Q: How does a small helical protein hold on to a patch of oily side chains ringed by charged ones? That is the problem posed by this site on a DUF3368 domain-containing protein from Thermoprotei.

Target: MHTRESLRVVLNTSPPIVLVKLGILKEALNLFSEVEVPRGVLEEIERRRDEVYRELTKLIAKGKIHVEDIRKRLPRLGLGESSVIFLALVKNKVVILDDKRARKLARELGLEVIGTLSILKKLYEKGILKEAPNTLYRHLVEMGFYIDKELFDKVFREGSS

Starting minibinder: DDDDFDDDDEEDEEIEEEIFESLYDYLAKRLKRLLKLLEKSDDDSEVKKRLKQEIKFLKKLLKMAKKQIKKLRRKRRRRRRRRR

Computed backbone of the complex, before any changes:
Amino acid sequence: MHTRESLRVVLNTSPPIVLVKLGILKEALNLFSEVEVPRGVLEEIERRRDEVYRELTKLIAKGKIHVEDIRKRLPRLGLGESSVIFLALVKNKVVILDDKRARKLARELGLEVIGTLSILKKLYEKGILKEAPNTLYRHLVEMGFYIDKELFDKVFREGSS
Amino acid sequence: DDDDFDDDDEEDEEIEEEIFESLYDYLAKRLKRLLKLLEKSDDDSEVKKRLKQEIKFLKKLLKMAKKQIKKLRRKRRRRRRRRR
């Protein structure tokens, strides 16, 4: 994670879902100088009909998240992922993406890609995310955020001390 | 024995080609709009400077997308020759 530079990021759908359900979205936003969400992502989150949309709208009202009026689809990608890529390309921003195909495309387009796991690791290193790694892993799987156990263990073991 | 799992790579390359073609069309339309805006803009240094920066960035993206499309089309042609 590049905290030395002022990171201006665009969020896809899964990162704010994970961060809200862990109760740390507001703290996670402090890692970045600017956080944007395209309207396509907001529409995906609204359709879930859970508390994630409500928490996001609170942060939008406080000016902590900026919404851009972009809802655009690429072939074979979801509306949220497509909208994130379009927004990042025209605004030259870092993308926060977790889907393998979306991450590969973003990298081929020359965009810098950050994953939700990297954000969680940074928050854990700062003492903001206080769950034990095994408990965190279980919560992530229960949320439907699928991570290889070996990858998860490598990330959190290398950051531990 | 496991040569057949390469079929997923071929399908992914076809999807990727479609994506870059759609992206190229979008960026080309946006570039055209920005060039018209630049033509109409007065010599306001901040607005014109931002337009020129965005146009330069879009031209770079269009060149990259075109290169990727050519690369993917070349790969598909070579695969067709092997499969007969």

A: It has to cover the oily part without stranding a charge. The target's helices offer Phe86, Leu89, Val90, Leu105 and Leu109, and its loops add Lys72, Leu74, Pro75, Arg76 and Lys93. The binder brings two helices, and every residue named here below position 70 is the binder's. All structures and binding outcomes here are predictions, not laboratory measurements.

Q: Call the best design so far the parent. What happens to binding with Ile15Asn, Leu23Pro and Glu54Gln?

A: Predicted binding decreases, and the mutant has no reliable pose. In the parent's first helix, Ile15 rests against the target's Arg76, and Leu23 against Phe86, Leu89 and Leu109. Proline probably disrupts that helix, though the swaps are not separated.

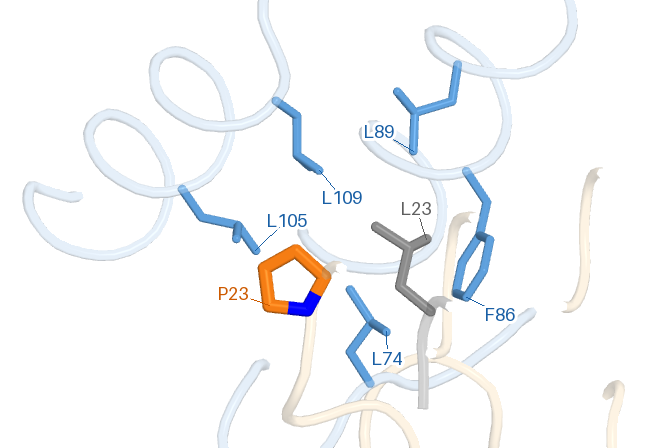
Leu23Pro, overlaid on the parent's pose, near Phe86, Leu89 and Leu109, with the old side chain gray, the new one orange and target residues blue. In every panel, a dashed line is a polar contact in that particular model; the text goes by what most predictions agree on, which may be fewer bonds.

Q: Explain what Asp1Ser, Asp4Glu and Tyr26Phe do.

A: They enhance predicted binding, giving a new parent. Positions 1 and 4 make no lasting contact. Phe26, in the first helix, keeps tyrosine's contacts with the target's Phe86 and Val90 and adds Lys72. Asp12 switches its salt bridge from Arg101 to Arg76.

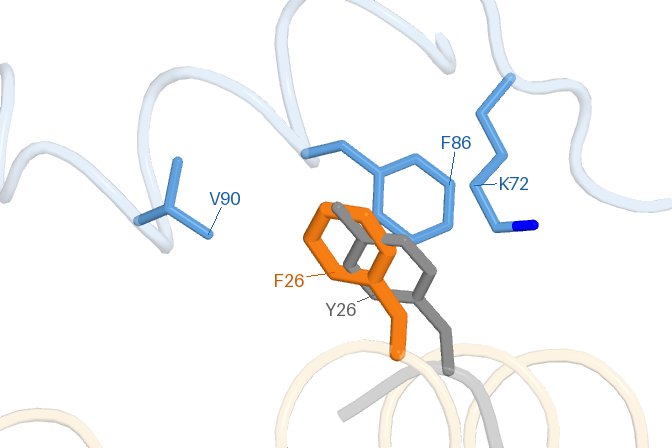
Tyr26Phe beside the target's Lys72, Phe86 and Val90.

Q: Say what Glu16Ser, Leu27Pro and Leu61Phe do to the interaction.

A: They loosen it in the prediction, leaving the placement uncertain. Leu27 lies against the target's Leu89, while Leu61, in the second helix, grazes Leu89 and Leu109. A mid-helix proline may outweigh any relief from removing Glu16's charge near Glu108.

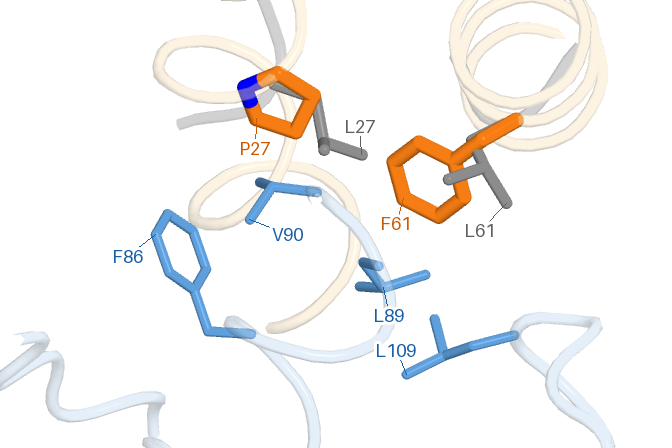
Leu61Phe and Leu27Pro with the target's Phe86, Leu89, Val90 and Leu109.

Q: Would Ile19Val hurt the binder's grip?

A: Yes, it is expected to weaken binding, and no dependable pose emerges. Ile19 reaches from the first helix to the target's Leu74, Pro75 and Leu105. Valine, one carbon shorter, probably fills that space less well.

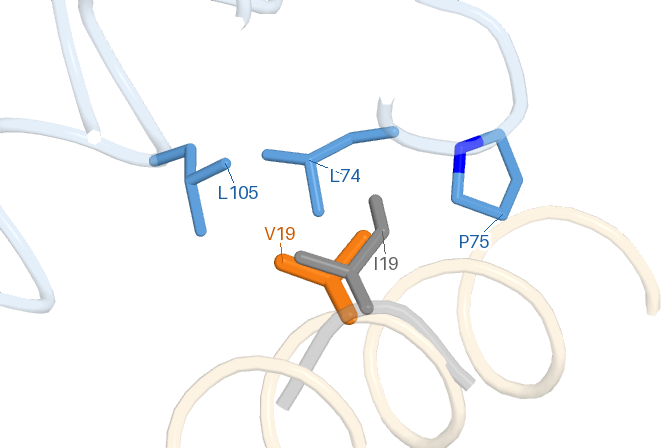
Ile19Val, overlaid on the parent's pose, near Leu74, Pro75 and Leu105.

Q: What verdict would you give Leu23Tyr?

A: Very unfavourable; predicted binding drops sharply. Leu23 nestles among the target's Leu74, Phe86 and Leu109, whereas the mutant finds no convincing position. A bulky ring with a hydroxyl seems ill suited to this oily hollow.

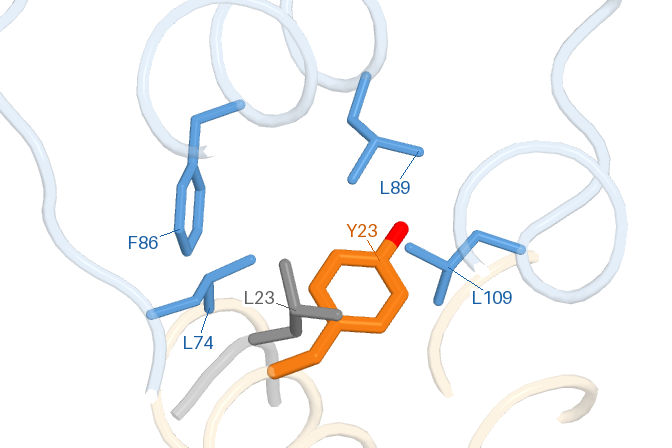
Leu23Tyr among the target's Leu74, Phe86, Leu89 and Leu109.

Q: Would a mutant with Leu23Phe, Leu61Trp and Met64Lys beat the parent?

A: Probably not; it falls short in the prediction, with no settled pose. Two leucines become larger rings, and a charge replaces the second helix's Met64, which lies on the target's Leu109. Crowding or charge burial could be responsible.

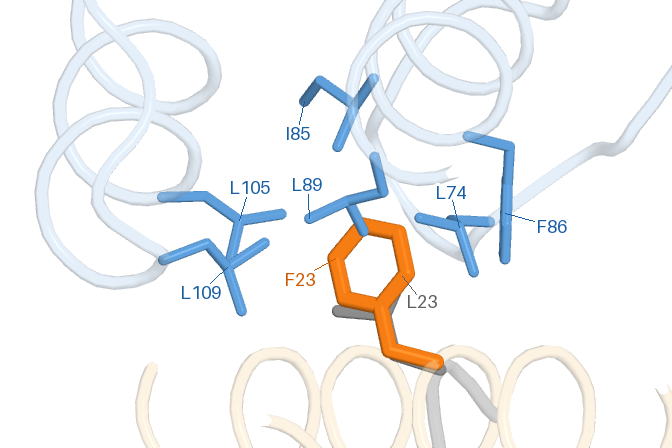
Leu23Phe near the target's Leu74, Phe86, Leu105 and Leu109.

Q: What happens with Phe26Tyr?

A: Computed binding decreases, and the pose becomes doubtful. This isolates the hydroxyl on the ring that meets the target's Lys72, Phe86 and Val90. It is probably costly to strip of water there, which suggests Tyr26Phe contributed to the earlier gain.

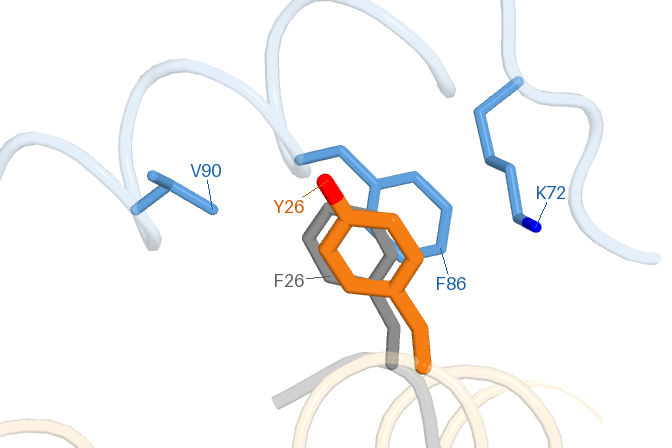
Phe26Tyr beside the target's Lys72, Phe86 and Val90.

Q: Explain the effect of Leu23Pro, Phe26Asp and Leu27Phe.

A: They severely impair predicted binding, and no trustworthy pose remains. The parent's residues here cover the target's Phe86, Leu89, Val90 and Leu109. A helix breaker, a charge facing oily residues and added bulk are all plausible causes.

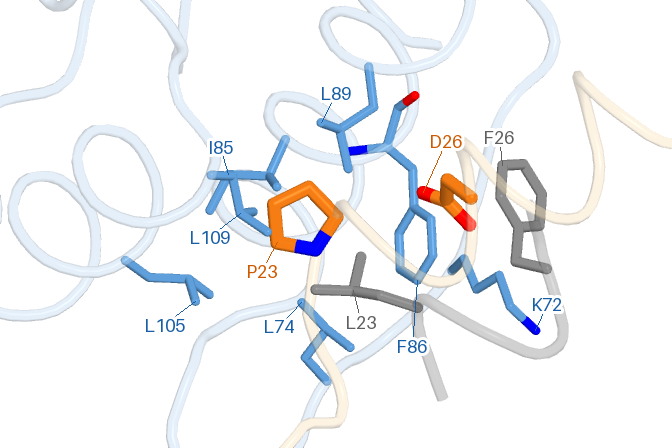
Leu23Pro and Phe26Asp, overlaid on the parent's pose, near Lys72, Phe86, Leu89 and Leu109.

Q: What do Asp12Glu and Leu27Val do to the interaction?

A: They tighten it in the model, and both carry forward. Glu12 only brushes the target's Arg101, while Glu11 takes over the salt bridge to Arg76. Val27 touches Leu89 more lightly than leucine does. These contacts don't explain the gain.

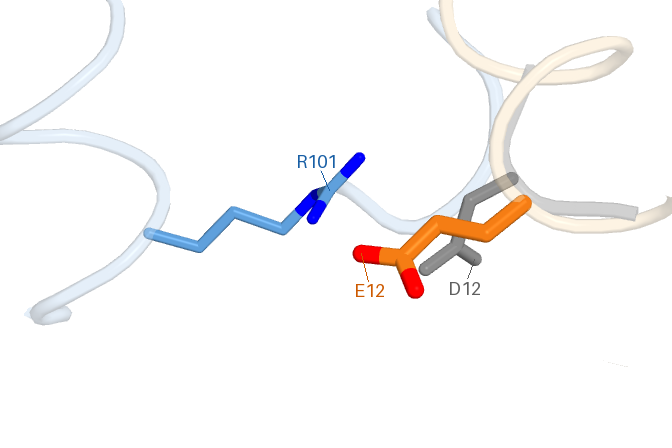
Asp12Glu near the target's Arg101, with the earlier binder overlaid on the mutant's pose.

Q: Would Ile19Glu, Leu23Met and Phe26Trp hurt the grip?

A: Yes, predicted binding weakens, with no clear pose. Glutamate puts a charge where Ile19 meets the target's Leu74, Pro75 and Leu105. That is a likely cost, but the other swaps also reshape the surface facing Phe86.

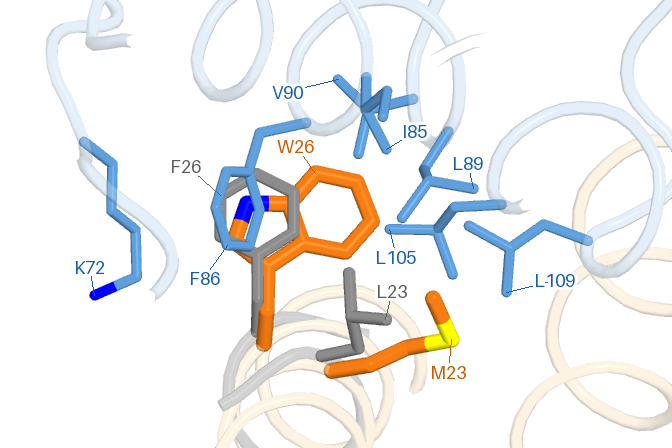
Phe26Trp and Leu23Met, overlaid on the parent's pose, near Lys72, Phe86, Val90 and Leu109.

Q: What is the verdict on Leu61Ile?

A: Very favourable; predicted binding rises greatly, and this becomes the parent. Leu61 contacts the target's Leu89, while Ile61 also reaches Leu109, and Glu54 gains a salt bridge to Lys93. Branching nearer the backbone may seat the second helix better without adding bulk.

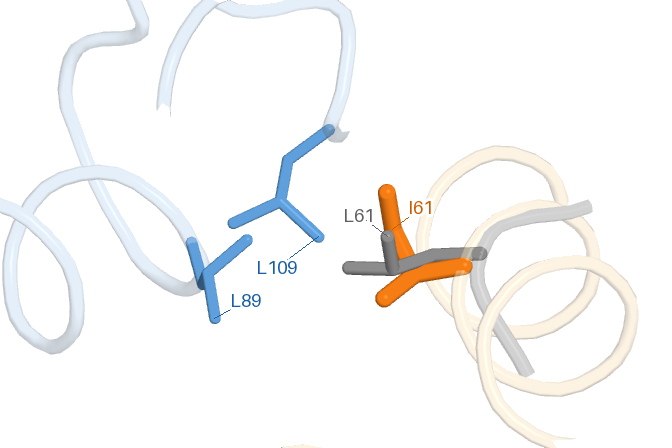
Leu61Ile with the target's Leu89 and Leu109.

Q: Would Glu13Thr, Leu23Ile and Leu34Ser together beat the parent?

A: Probably not; computed binding is weaker. Ile23 keeps the target's Leu105 and Leu109 and gains Leu89, but loses Leu74 and Phe86. Ile61's contact with Leu109 and the Glu54 bridge also go. Altered branching may be responsible, although positions 13 and 34, away from the target, could affect the helix.

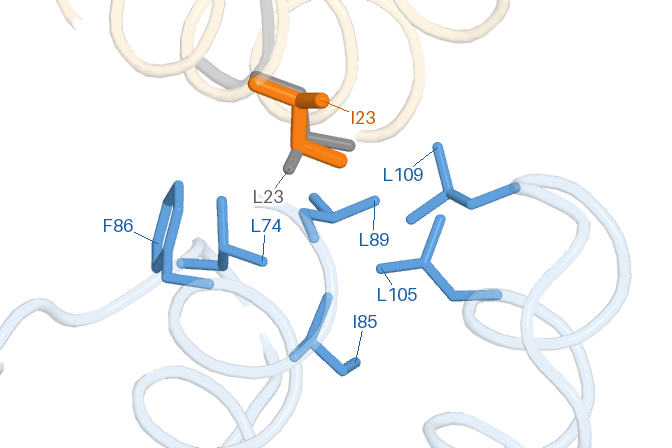
Leu23Ile among the target's Leu74, Phe86, Leu89, Leu105 and Leu109.

Q: What happens with Glu16Asp, Ile19Phe and Leu23Phe?

A: Predicted binding decreases steeply, and the pose is unreliable. Ile19 and Leu23 share the target's Leu74 and Leu105, so two rings a helical turn apart may overfill the space. Aspartate retains the negative charge that sits near Glu108.

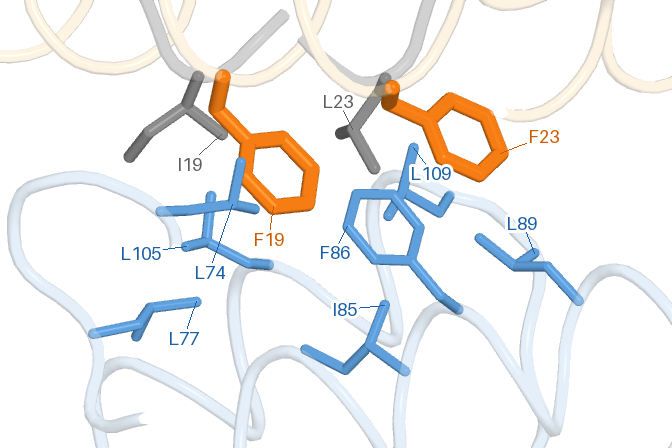
Leu23Phe and Ile19Phe near the target's Leu74, Phe86, Leu105 and Leu109.

Q: Explain what Ser22Ile, Arg30Gln and Leu62Ala do.

A: They enhance modelled binding, and all pass into the parent. Ser22, in the first helix, only skims the target, whereas Ile22 presses against Leu74, Pro75 and Phe86. Gln30 keeps the Val90 contact, Ala62 makes none, and Phe26 picks up Leu89 as Ile61 releases it. The added oily surface at 22 is a plausible but unisolated cause.

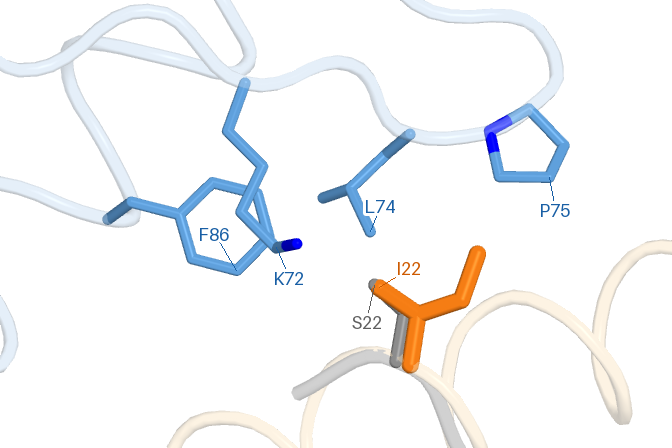
Ser22Ile beside the target's Lys72, Leu74, Pro75 and Phe86.

Q: Say what Ile15Thr and Glu16Asn do to the interaction.

A: Nothing notable; the predicted interaction holds, and the parent stays. Thr15 keeps the target's Arg76 and adds Pro75, while Asn16 hydrogen-bonds to Arg101 and touches Leu105. Losses elsewhere, including Ile22's contact with Phe86, may offset those gains.

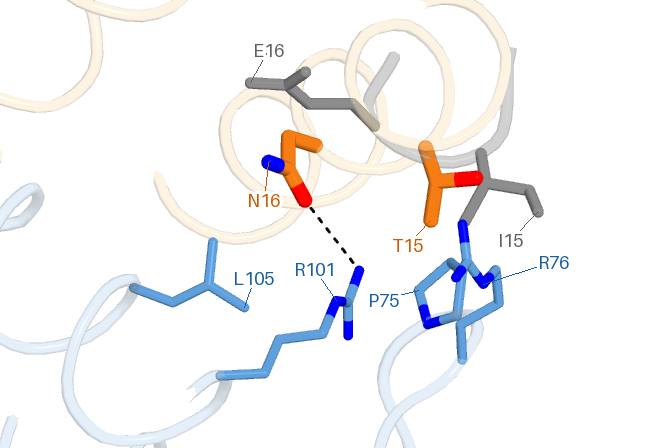
Ile15Thr and Glu16Asn with the target's Pro75, Arg76, Arg101 and Leu105.

Q: Would Arg50Lys with Ile61Trp hurt the grip?

A: Yes, binding is expected to weaken. Position 50 stays clear of the target. Trp61 trades packing against Leu109 for a hydrogen bond to its backbone and a contact with Leu89. Phe20 and Leu23 lose Leu105, suggesting that the large ring shifts the first helix.

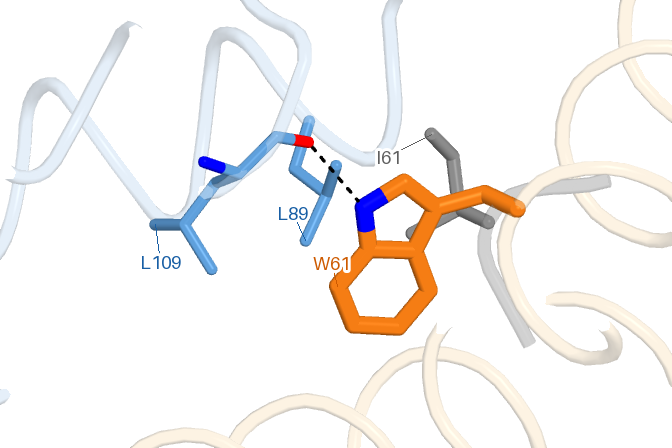
Ile61Trp near Leu89 and Leu109, with the parent overlaid on the mutant's pose.

Q: What verdict does Phe26Leu get?

A: Very unfavourable; computed binding falls a long way. Phe26 spans the target's Lys72, Phe86, Leu89 and Val90, but leucine keeps only Phe86, and the Glu54 bridge disappears. Oiliness alone seems insufficient without the ring's breadth.

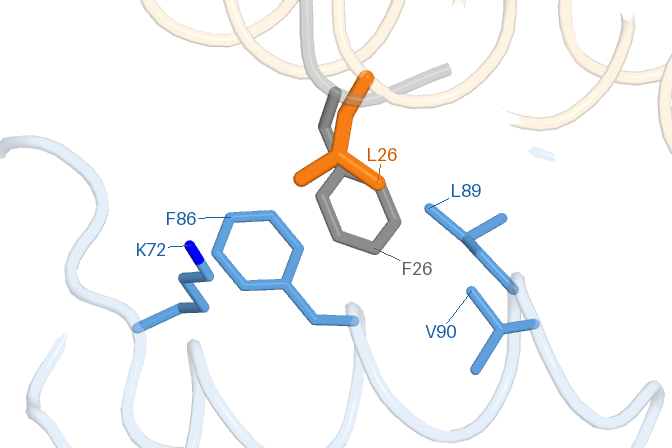
Phe26Leu beside the target's Lys72, Phe86, Leu89 and Val90.

Q: Would Glu18Asp, Leu23Asn and Arg50Phe beat the parent?

A: Probably not; the prediction is far weaker, with no credible pose. Glu18, which leans on the target's Pro75, is shortened, and a polar amide replaces Leu23 amid Leu74, Phe86, Leu105 and Leu109. Burying that amide is the likeliest penalty, though not an isolated one.

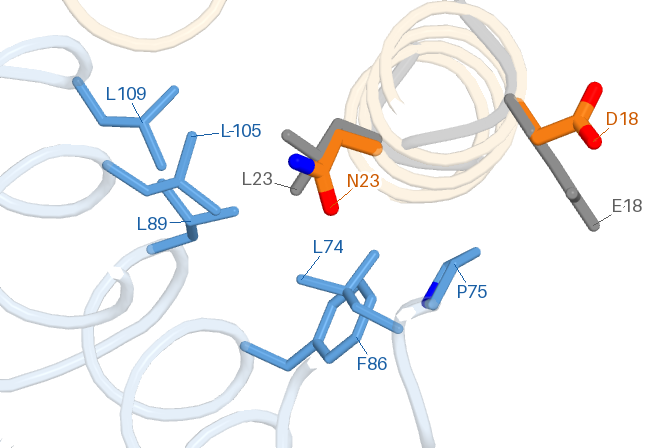
Leu23Asn and Glu18Asp, overlaid on the parent's pose, near Leu74, Pro75, Phe86 and Leu109.

Q: Which design comes out best?

A: The one carrying Asp1Ser, Asp4Glu, Asp12Glu, Ser22Ile, Tyr26Phe, Leu27Val, Arg30Gln, Leu61Ile and Leu62Ala. It is predicted to bind far better than the start, with a confidently modelled interface.

Final binder: SDDEFDDDDEEEEEIEEEIFEILYDFVAKQLKRLLKLLEKSDDDSEVKKRLKQEIKFLKKIAKMAKKQIKKLRRKRRRRRRRRR

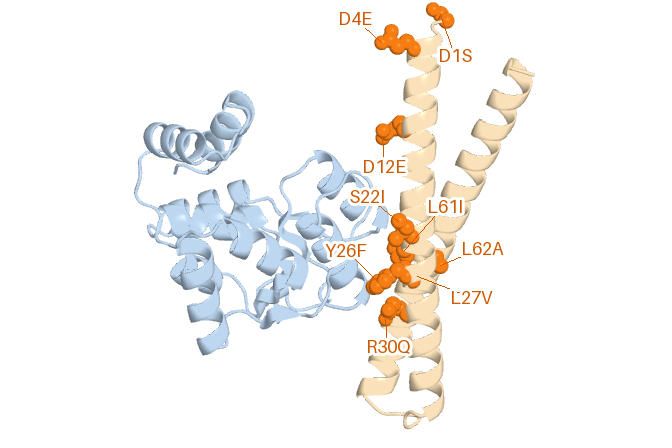
The final complex, with the target pale blue, the binder pale orange and side chains that differ from the start as orange spheres.

Q: What does this target want from a binder?

A: The predictions favour a closely fitted oily face. On the binder's first helix, that means isoleucine at 19 and 22 by the target's Leu74–Pro75 loop, leucine at 23 between Phe86 and Leu109, and phenylalanine at 26 across Phe86 and Val90. On the second, they favour isoleucine at 61, with Met64 beside it on Leu109. At the rim, the best model pairs Glu12 with the target's Arg76 and Glu54 with Lys93, while 15 and 16 tolerate small polar residues.

The predictions disfavour valine at 19, tyrosine at 23, and tyrosine or leucine at 26. On evidence from combined swaps, they also argue against helix prolines, polar or charged groups on the oily face, and large rings at 19, 23 or 61.